# Mutating a minibinder against a Paenibacillus GIY-YIG nuclease family protein

The target is a GIY-YIG nuclease family protein from Paenibacillus.

Target sequence: MDKERKKALAAEYVLSERPAGVFRLVHVESGKSFVGTAPDVNAMKNRLLFQLKMGSNWIKPLQNDWNEYGEDAFRYEVLELFTPPEDGMYNLKKELERMEFEWLERLQPYGDKGYNKPPHDS

Starting minibinder: RKLTIEELEEAVEQAGENFQESLRDFIESRRKGNYQRAEVMEDQMIDDFKTLLMFMNKLYEALQ

Predicted starting complex, target first:
Amino acid sequence: MDKERKKALAAEYVLSERPAGVFRLVHVESGKSFVGTAPDVNAMKNRLLFQLKMGSNWIKPLQNDWNEYGEDAFRYEVLELFTPPEDGMYNLKKELERMEFEWLERLQPYGDKGYNKPPHDS
Amino acid sequence: RKLTIEELEEAVEQAGENFQESLRDFIESRRKGNYQRAEVMEDQMIDDFKTLLMFMNKLYEALQ
């Protein structure tokens, strides 16, 4: 596949309705956030909000703050979209894990800064 | 909090739509040869199915 076709495929992927990437949900007043990844960041927004509205989200501190402060206190943001490499050689699951790790290091959304579970010390 | 029957019906409907969306994405990904995406969508599809089953069970119990 020549370089021009690879660039066209990458652009088409980014313009698709189902972009993979890294997102966060932010409690606006406190700045606490939850960082995660999704194979479709648009669909993930709907799923996350659905879970929180129904009380079924697994992250108890997030669910507790949602219940206390309400939906209008939160903002969903896409932090980064995955861009497929030009050569098409990648593992999407591993790429999303790498992107998540980089954003977790950058934002440190733990404890009073967020809802993510801290990594084990080692 | 306890969900009303109407809320449970809405939850089953939405969970069903979520499952259908991930299933279609999985099938489409495989058909187009995008096996990298298909692997991740399989995980999402399974999670959506479990969520659907959970709300269906809650609705069934509430209707007894």

All structures and binding effects described here were computed, not measured.

## Trial 1

With E21F, D43K and M54D, the binder was predicted to bind far more weakly than the starting design, the first baseline. No reliable bound structure emerged. Glu21 in helix 1 and Asp43 in helix 2 had formed salt bridges with target Arg47 and Lys93, respectively, while binder Met54 only grazed target Ser56. Removing those acids probably hurt, especially with a lysine now facing a lysine.

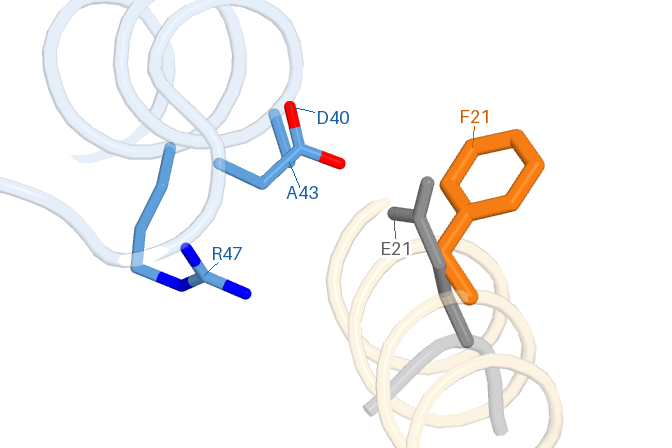
E21F near target Asp40, Ala43 and Arg47, with the old side chain gray, the new one orange and target residues blue. Only one of the repeated predictions is pictured each time, with dashes for its possible hydrogen bonds; a bond that most other predictions lack is treated as absent in the text.

## Trial 2

D25T and M54E together were predicted to diminish binding. In helix 1, Thr25 still packed against target Arg18 but replaced the aspartate's salt bridge with a hydrogen bond. Glu54 lost the methionine's faint contact with target Ser56. Either mutation could have been responsible.

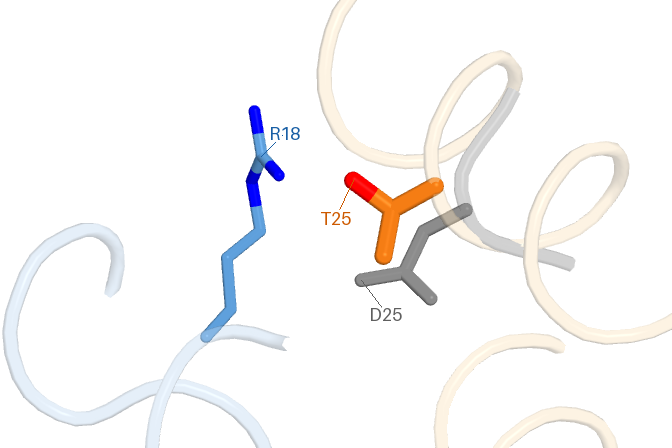
D25T beside target Arg18.

## Trial 3

D25N alone left predicted binding about the same, and the baseline stood. Asn25 kept the packing against target Arg18 and gave up the salt bridge, but it also removed a negative charge close to target Asp40. The lost attraction and relieved repulsion may have cancelled.

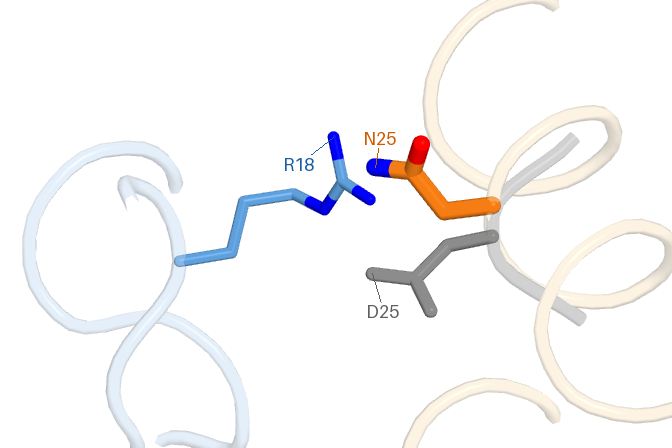
D25N beside target Arg18.

## Trial 4

The variant carrying R37K, Q44H and M54F, all in helix 2, was predicted to bind worse. Lys37 preserved the arginine's hydrogen bonds to the backbone of target Arg18 and Pro39. His44 packed on Pro39 and hydrogen-bonded to target Arg47, both scarcely touched by the glutamine, while position 54 remained peripheral. Binder Glu28 lost its salt bridge to Arg18, but the contacts otherwise did little to explain the decline.

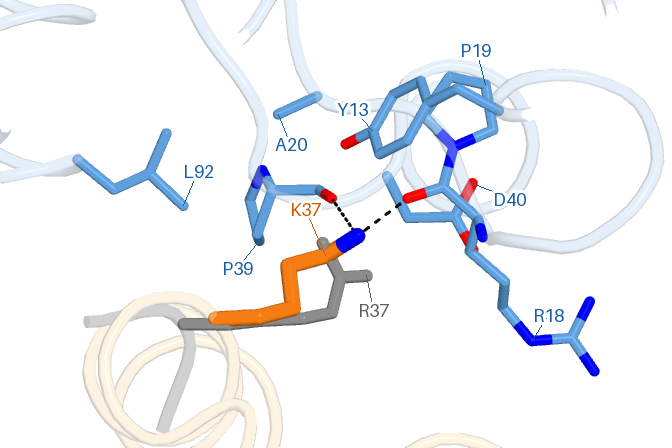
R37K among target residues including Arg18, Pro39 and Asp40.

## Trial 5

L3A was predicted to weaken binding. Leu3, in the binder's N-terminal loop, had packed against target Met54, which alanine could hardly reach. This single mutation suggested that the hydrophobic contact mattered despite lying outside the helices.

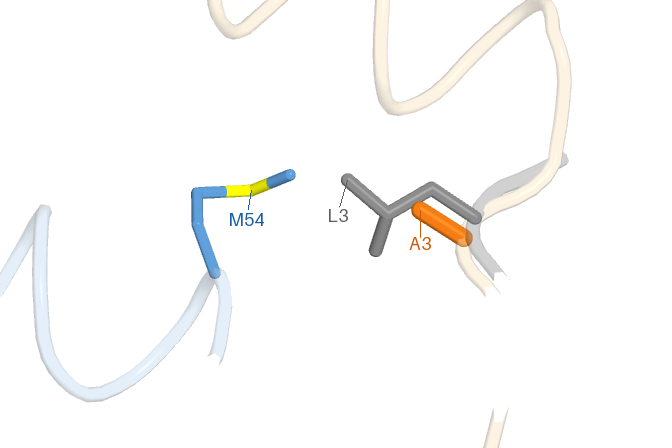
L3A next to target Met54.

## Trial 6

Combining R1Y with E39S gave a design predicted to bind more weakly. The binder's terminal Arg1 had hydrogen-bonded to the backbone of target Lys53, and Glu39 in helix 2 had brushed target Asn91. Neither replacement made a lasting contact. The hydrogen bond looked like the greater loss, though it was not tested separately.

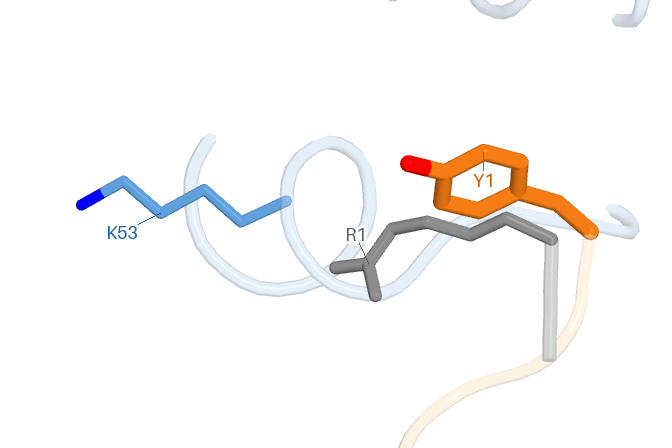
R1Y near target Lys53.

## Trial 7

A15M and E21Q, both in helix 1, were predicted to diminish binding sharply, leaving no dependable model of the complex. Ala15 had sat against target Phe50, where methionine might have been too bulky. Gln21 was similar in shape to glutamate but lacked the charge for a salt bridge with target Arg47.

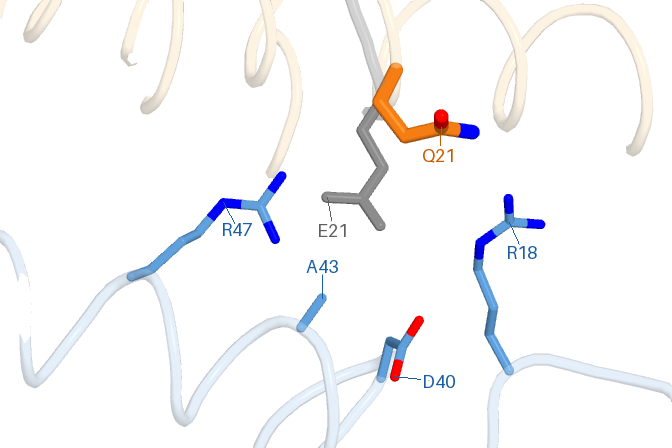
E21Q near target Arg18, Asp40, Ala43 and Arg47.

## Trial 8

Q36N was predicted to boost binding and became the new baseline. From helix 2, Asn36 retained the glutamine's hydrogen bonds to the backbone of target Tyr90 and Leu92, and packed against Leu92 as well as Tyr90. Binder Glu39 and Asp48 also gained packing on target Lys93 and Arg47, respectively. The shorter amide may have let the helix settle closer without sacrificing its polar contacts.

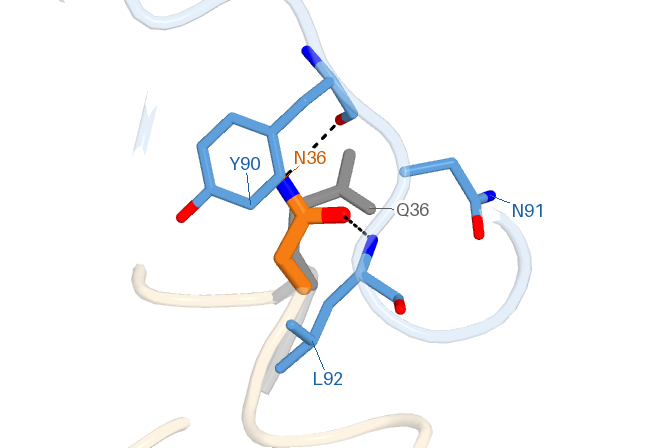
Q36N beside target Tyr90, Asn91 and Leu92.

## Trial 9

With E7F and E39F added, the design was predicted to bind much worse and could not be placed reliably on the target. Glu7 in helix 1 had only skimmed target Met54, whereas Glu39 had rested against target Lys93. An aromatic ring may have fitted poorly at either site, and Phe39 offered no charge to complement the lysine.

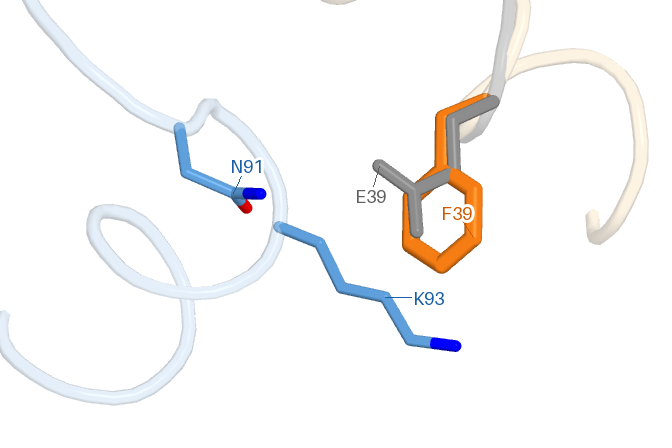
E39F near target Asn91 and Lys93, overlaid on the baseline's pose.

## Trial 10

N36V, E39D and D48N, all in helix 2, were predicted to weaken binding greatly. No trustworthy complex was obtained, so the reasons could only be inferred. Valine's side chain could not supply Asn36's hydrogen bonds to target Tyr90 and Leu92, Asp39 had less reach toward target Lys93, and Asn48 could not form a salt bridge with target Arg47.

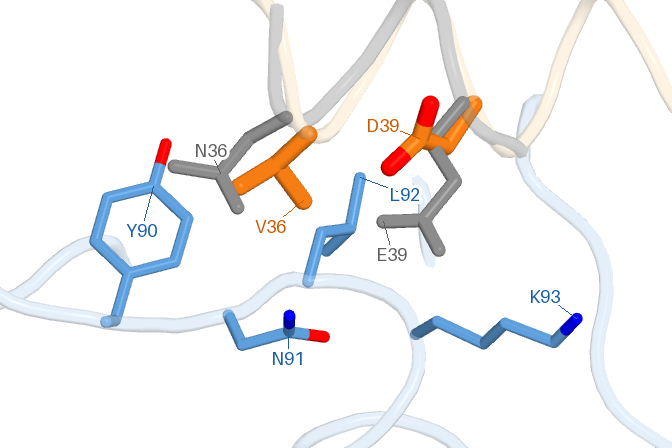
N36V and E39D near target Tyr90, Asn91, Leu92 and Lys93, overlaid on the baseline's pose.

## Trial 11

V40F by itself was predicted to bind far more weakly than the baseline. Val40 in helix 2 had nestled among target Pro39, Leu92 and Lys93. Phenylalanine kept Pro39 and Leu92 but exchanged Lys93 for Leu96. Although binder Gln44 gained packing on target Arg47, Glu21 lost its salt bridge there, and Asn36 and Glu39 lost packing on Leu92 and Lys93. The ring probably overfilled its site and shifted the binder.

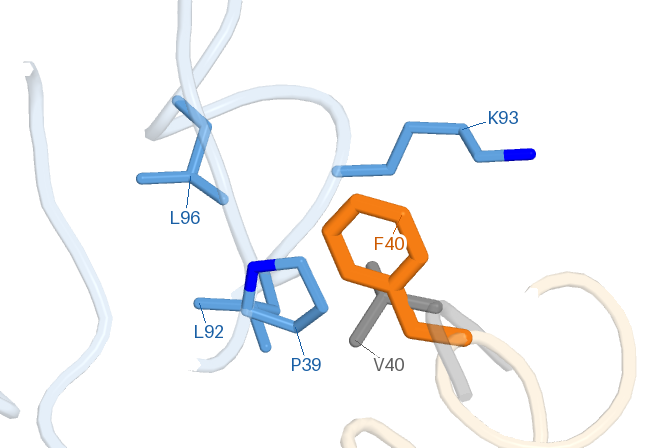
V40F among target Pro39, Leu92, Lys93 and Leu96.

## Trial 12

A15Q, V40L and M54F were together predicted to diminish binding severely. Gln15 still packed on target Phe50 and Leu40 kept valine's partners, while Phe54 made no steady contact. As with V40F, however, the binder lost the Glu21 salt bridge to target Arg47 and the Glu39 contact with target Lys93. Asp48 also stopped packing on Arg47. The resemblance suggested crowding at position 40, though the other mutations may have contributed.

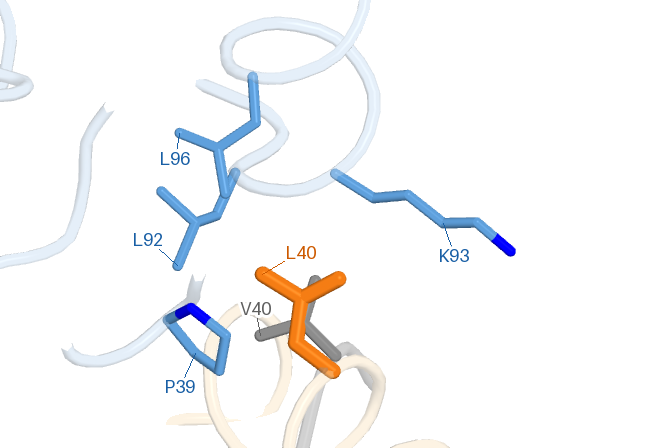
V40L among target Pro39, Leu92, Lys93 and Leu96.

## Trial 13

The S22K and D48W variant was predicted to bind much worse, and its position on the target was uncertain. Ser22 in helix 1 had lightly touched target Arg47, and Asp48 had packed against it and formed a salt bridge. Bringing a positive charge near this arginine while replacing its acidic partner with a bulky ring was a likely cause.

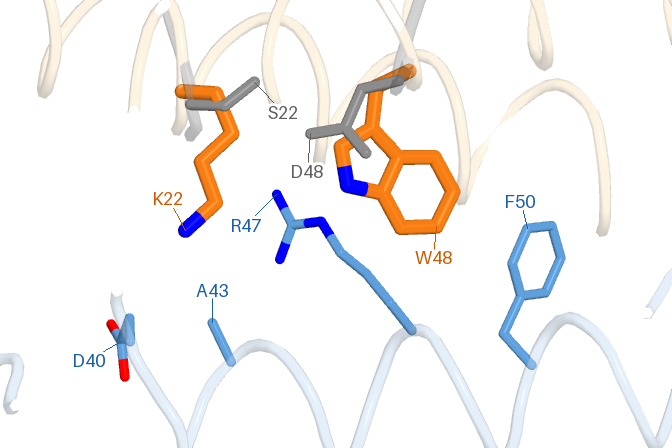
D48W and S22K near target Asp40, Ala43, Arg47 and Phe50, overlaid on the baseline's pose.

## Trial 14

R37L, M41K and M54K in helix 2 were predicted to reduce binding. Leu37 lost the hydrogen bonds to the backbone of target Arg18 and Pro39, making only slight contact with target Leu92. Lys41 gave up the methionine's packing on Pro39 and placed a positive charge near Arg18. These costs apparently outweighed a new hydrogen bond from Lys54 to the backbone of target Ser56.

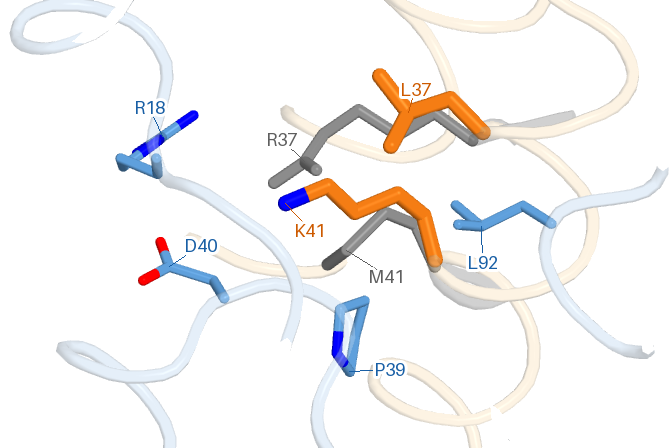
R37L and M41K near target Arg18, Pro39, Asp40 and Leu92.

## Trial 15

With E13K, N18F and M41H, the design was predicted to bind more tightly, and all three mutations entered the baseline. In helix 1, Phe18 kept the asparagine's packing and backbone hydrogen bond with target Arg47 while extending onto target Asn46 and Phe50. His41 packed on target Pro39 as methionine had, and position 13 made no steady contact before or after.

Binder Arg37 also gained a salt bridge to target Glu17 and packing on target Arg18 and Leu92. The broad ring of Phe18 was a plausible source of the gain, but no variant isolated it.

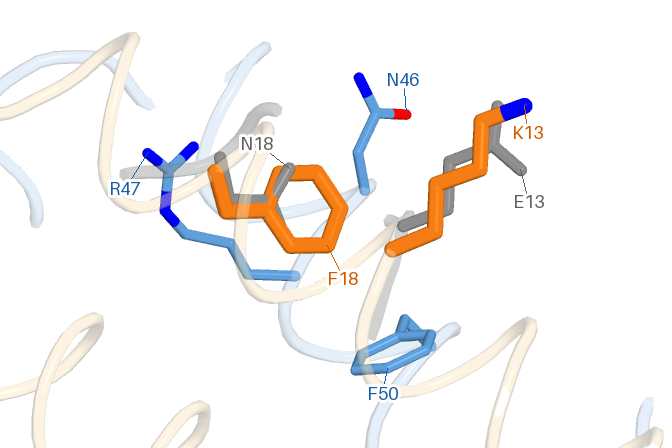
N18F and E13K, with target Asn46, Arg47 and Phe50.

## Trial 16

Adding D25N and S29Y in helix 1 produced a design predicted to bind better, and both were kept. Asn25 traded the salt bridge with target Arg18 for a hydrogen bond and packing. Tyr29 also hydrogen-bonded to and packed against Arg18, where serine had made no stable contact.

Binder Glu28 formed a salt bridge with the same arginine and Gln44 packed on target Pro39, while Arg37 lost contacts with target Arg18, Pro39 and Leu92. D25N alone had made little difference in trial 3, which pointed to the tyrosine or the pairing, although the baseline had since changed.

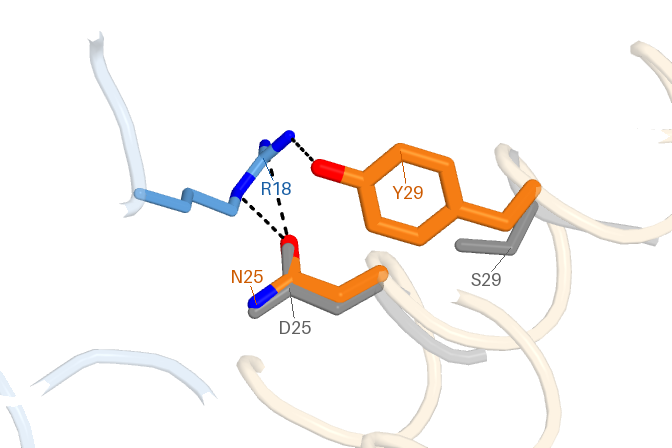
D25N and S29Y beside target Arg18.

## The final design

The best design came from trial 16 and carried E13K, N18F, D25N, S29Y, Q36N and M41H. It was predicted to bind far more tightly than the start, with a confidently modelled interface.

Final sequence: RKLTIEELEEAVKQAGEFFQESLRNFIEYRRKGNYNRAEVHEDQMIDDFKTLLMFMNKLYEALQ

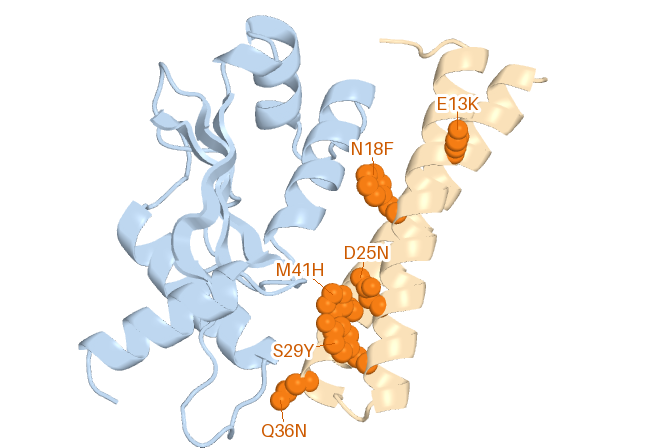
The final complex, with the target pale blue, the binder pale orange and side chains that differ from the start as orange spheres.

## What this target wants from a binder

Around target Phe50 and Met54, the predictions favored hydrophobic cover from binder Leu3, Ala11, Ala15, Phe18 and Phe55. Shortening Leu3 was unfavorable, as were both combinations that enlarged Ala15.

At the target's Tyr90–Lys93 stretch and nearby Pro39, they favored compact side chains: a short hydrogen-bonding amide at binder position 36 and valine at 40. These had the clearest support from single mutations.

The favored designs kept binder Glu21 and Asp48 against target Arg47, and Asp43 against target Lys93. Target Arg18 was best served by a mixture of binder Asn25, Glu28 and Tyr29. Binder Arg1 and Arg37 supplied further hydrogen bonds, the latter finally to target Tyr13.

The predictions argued against extra bulk at position 40 and, on evidence from combined mutations, against removing the acids at 21, 43 and 48 or placing lysines beside the target's positive charges.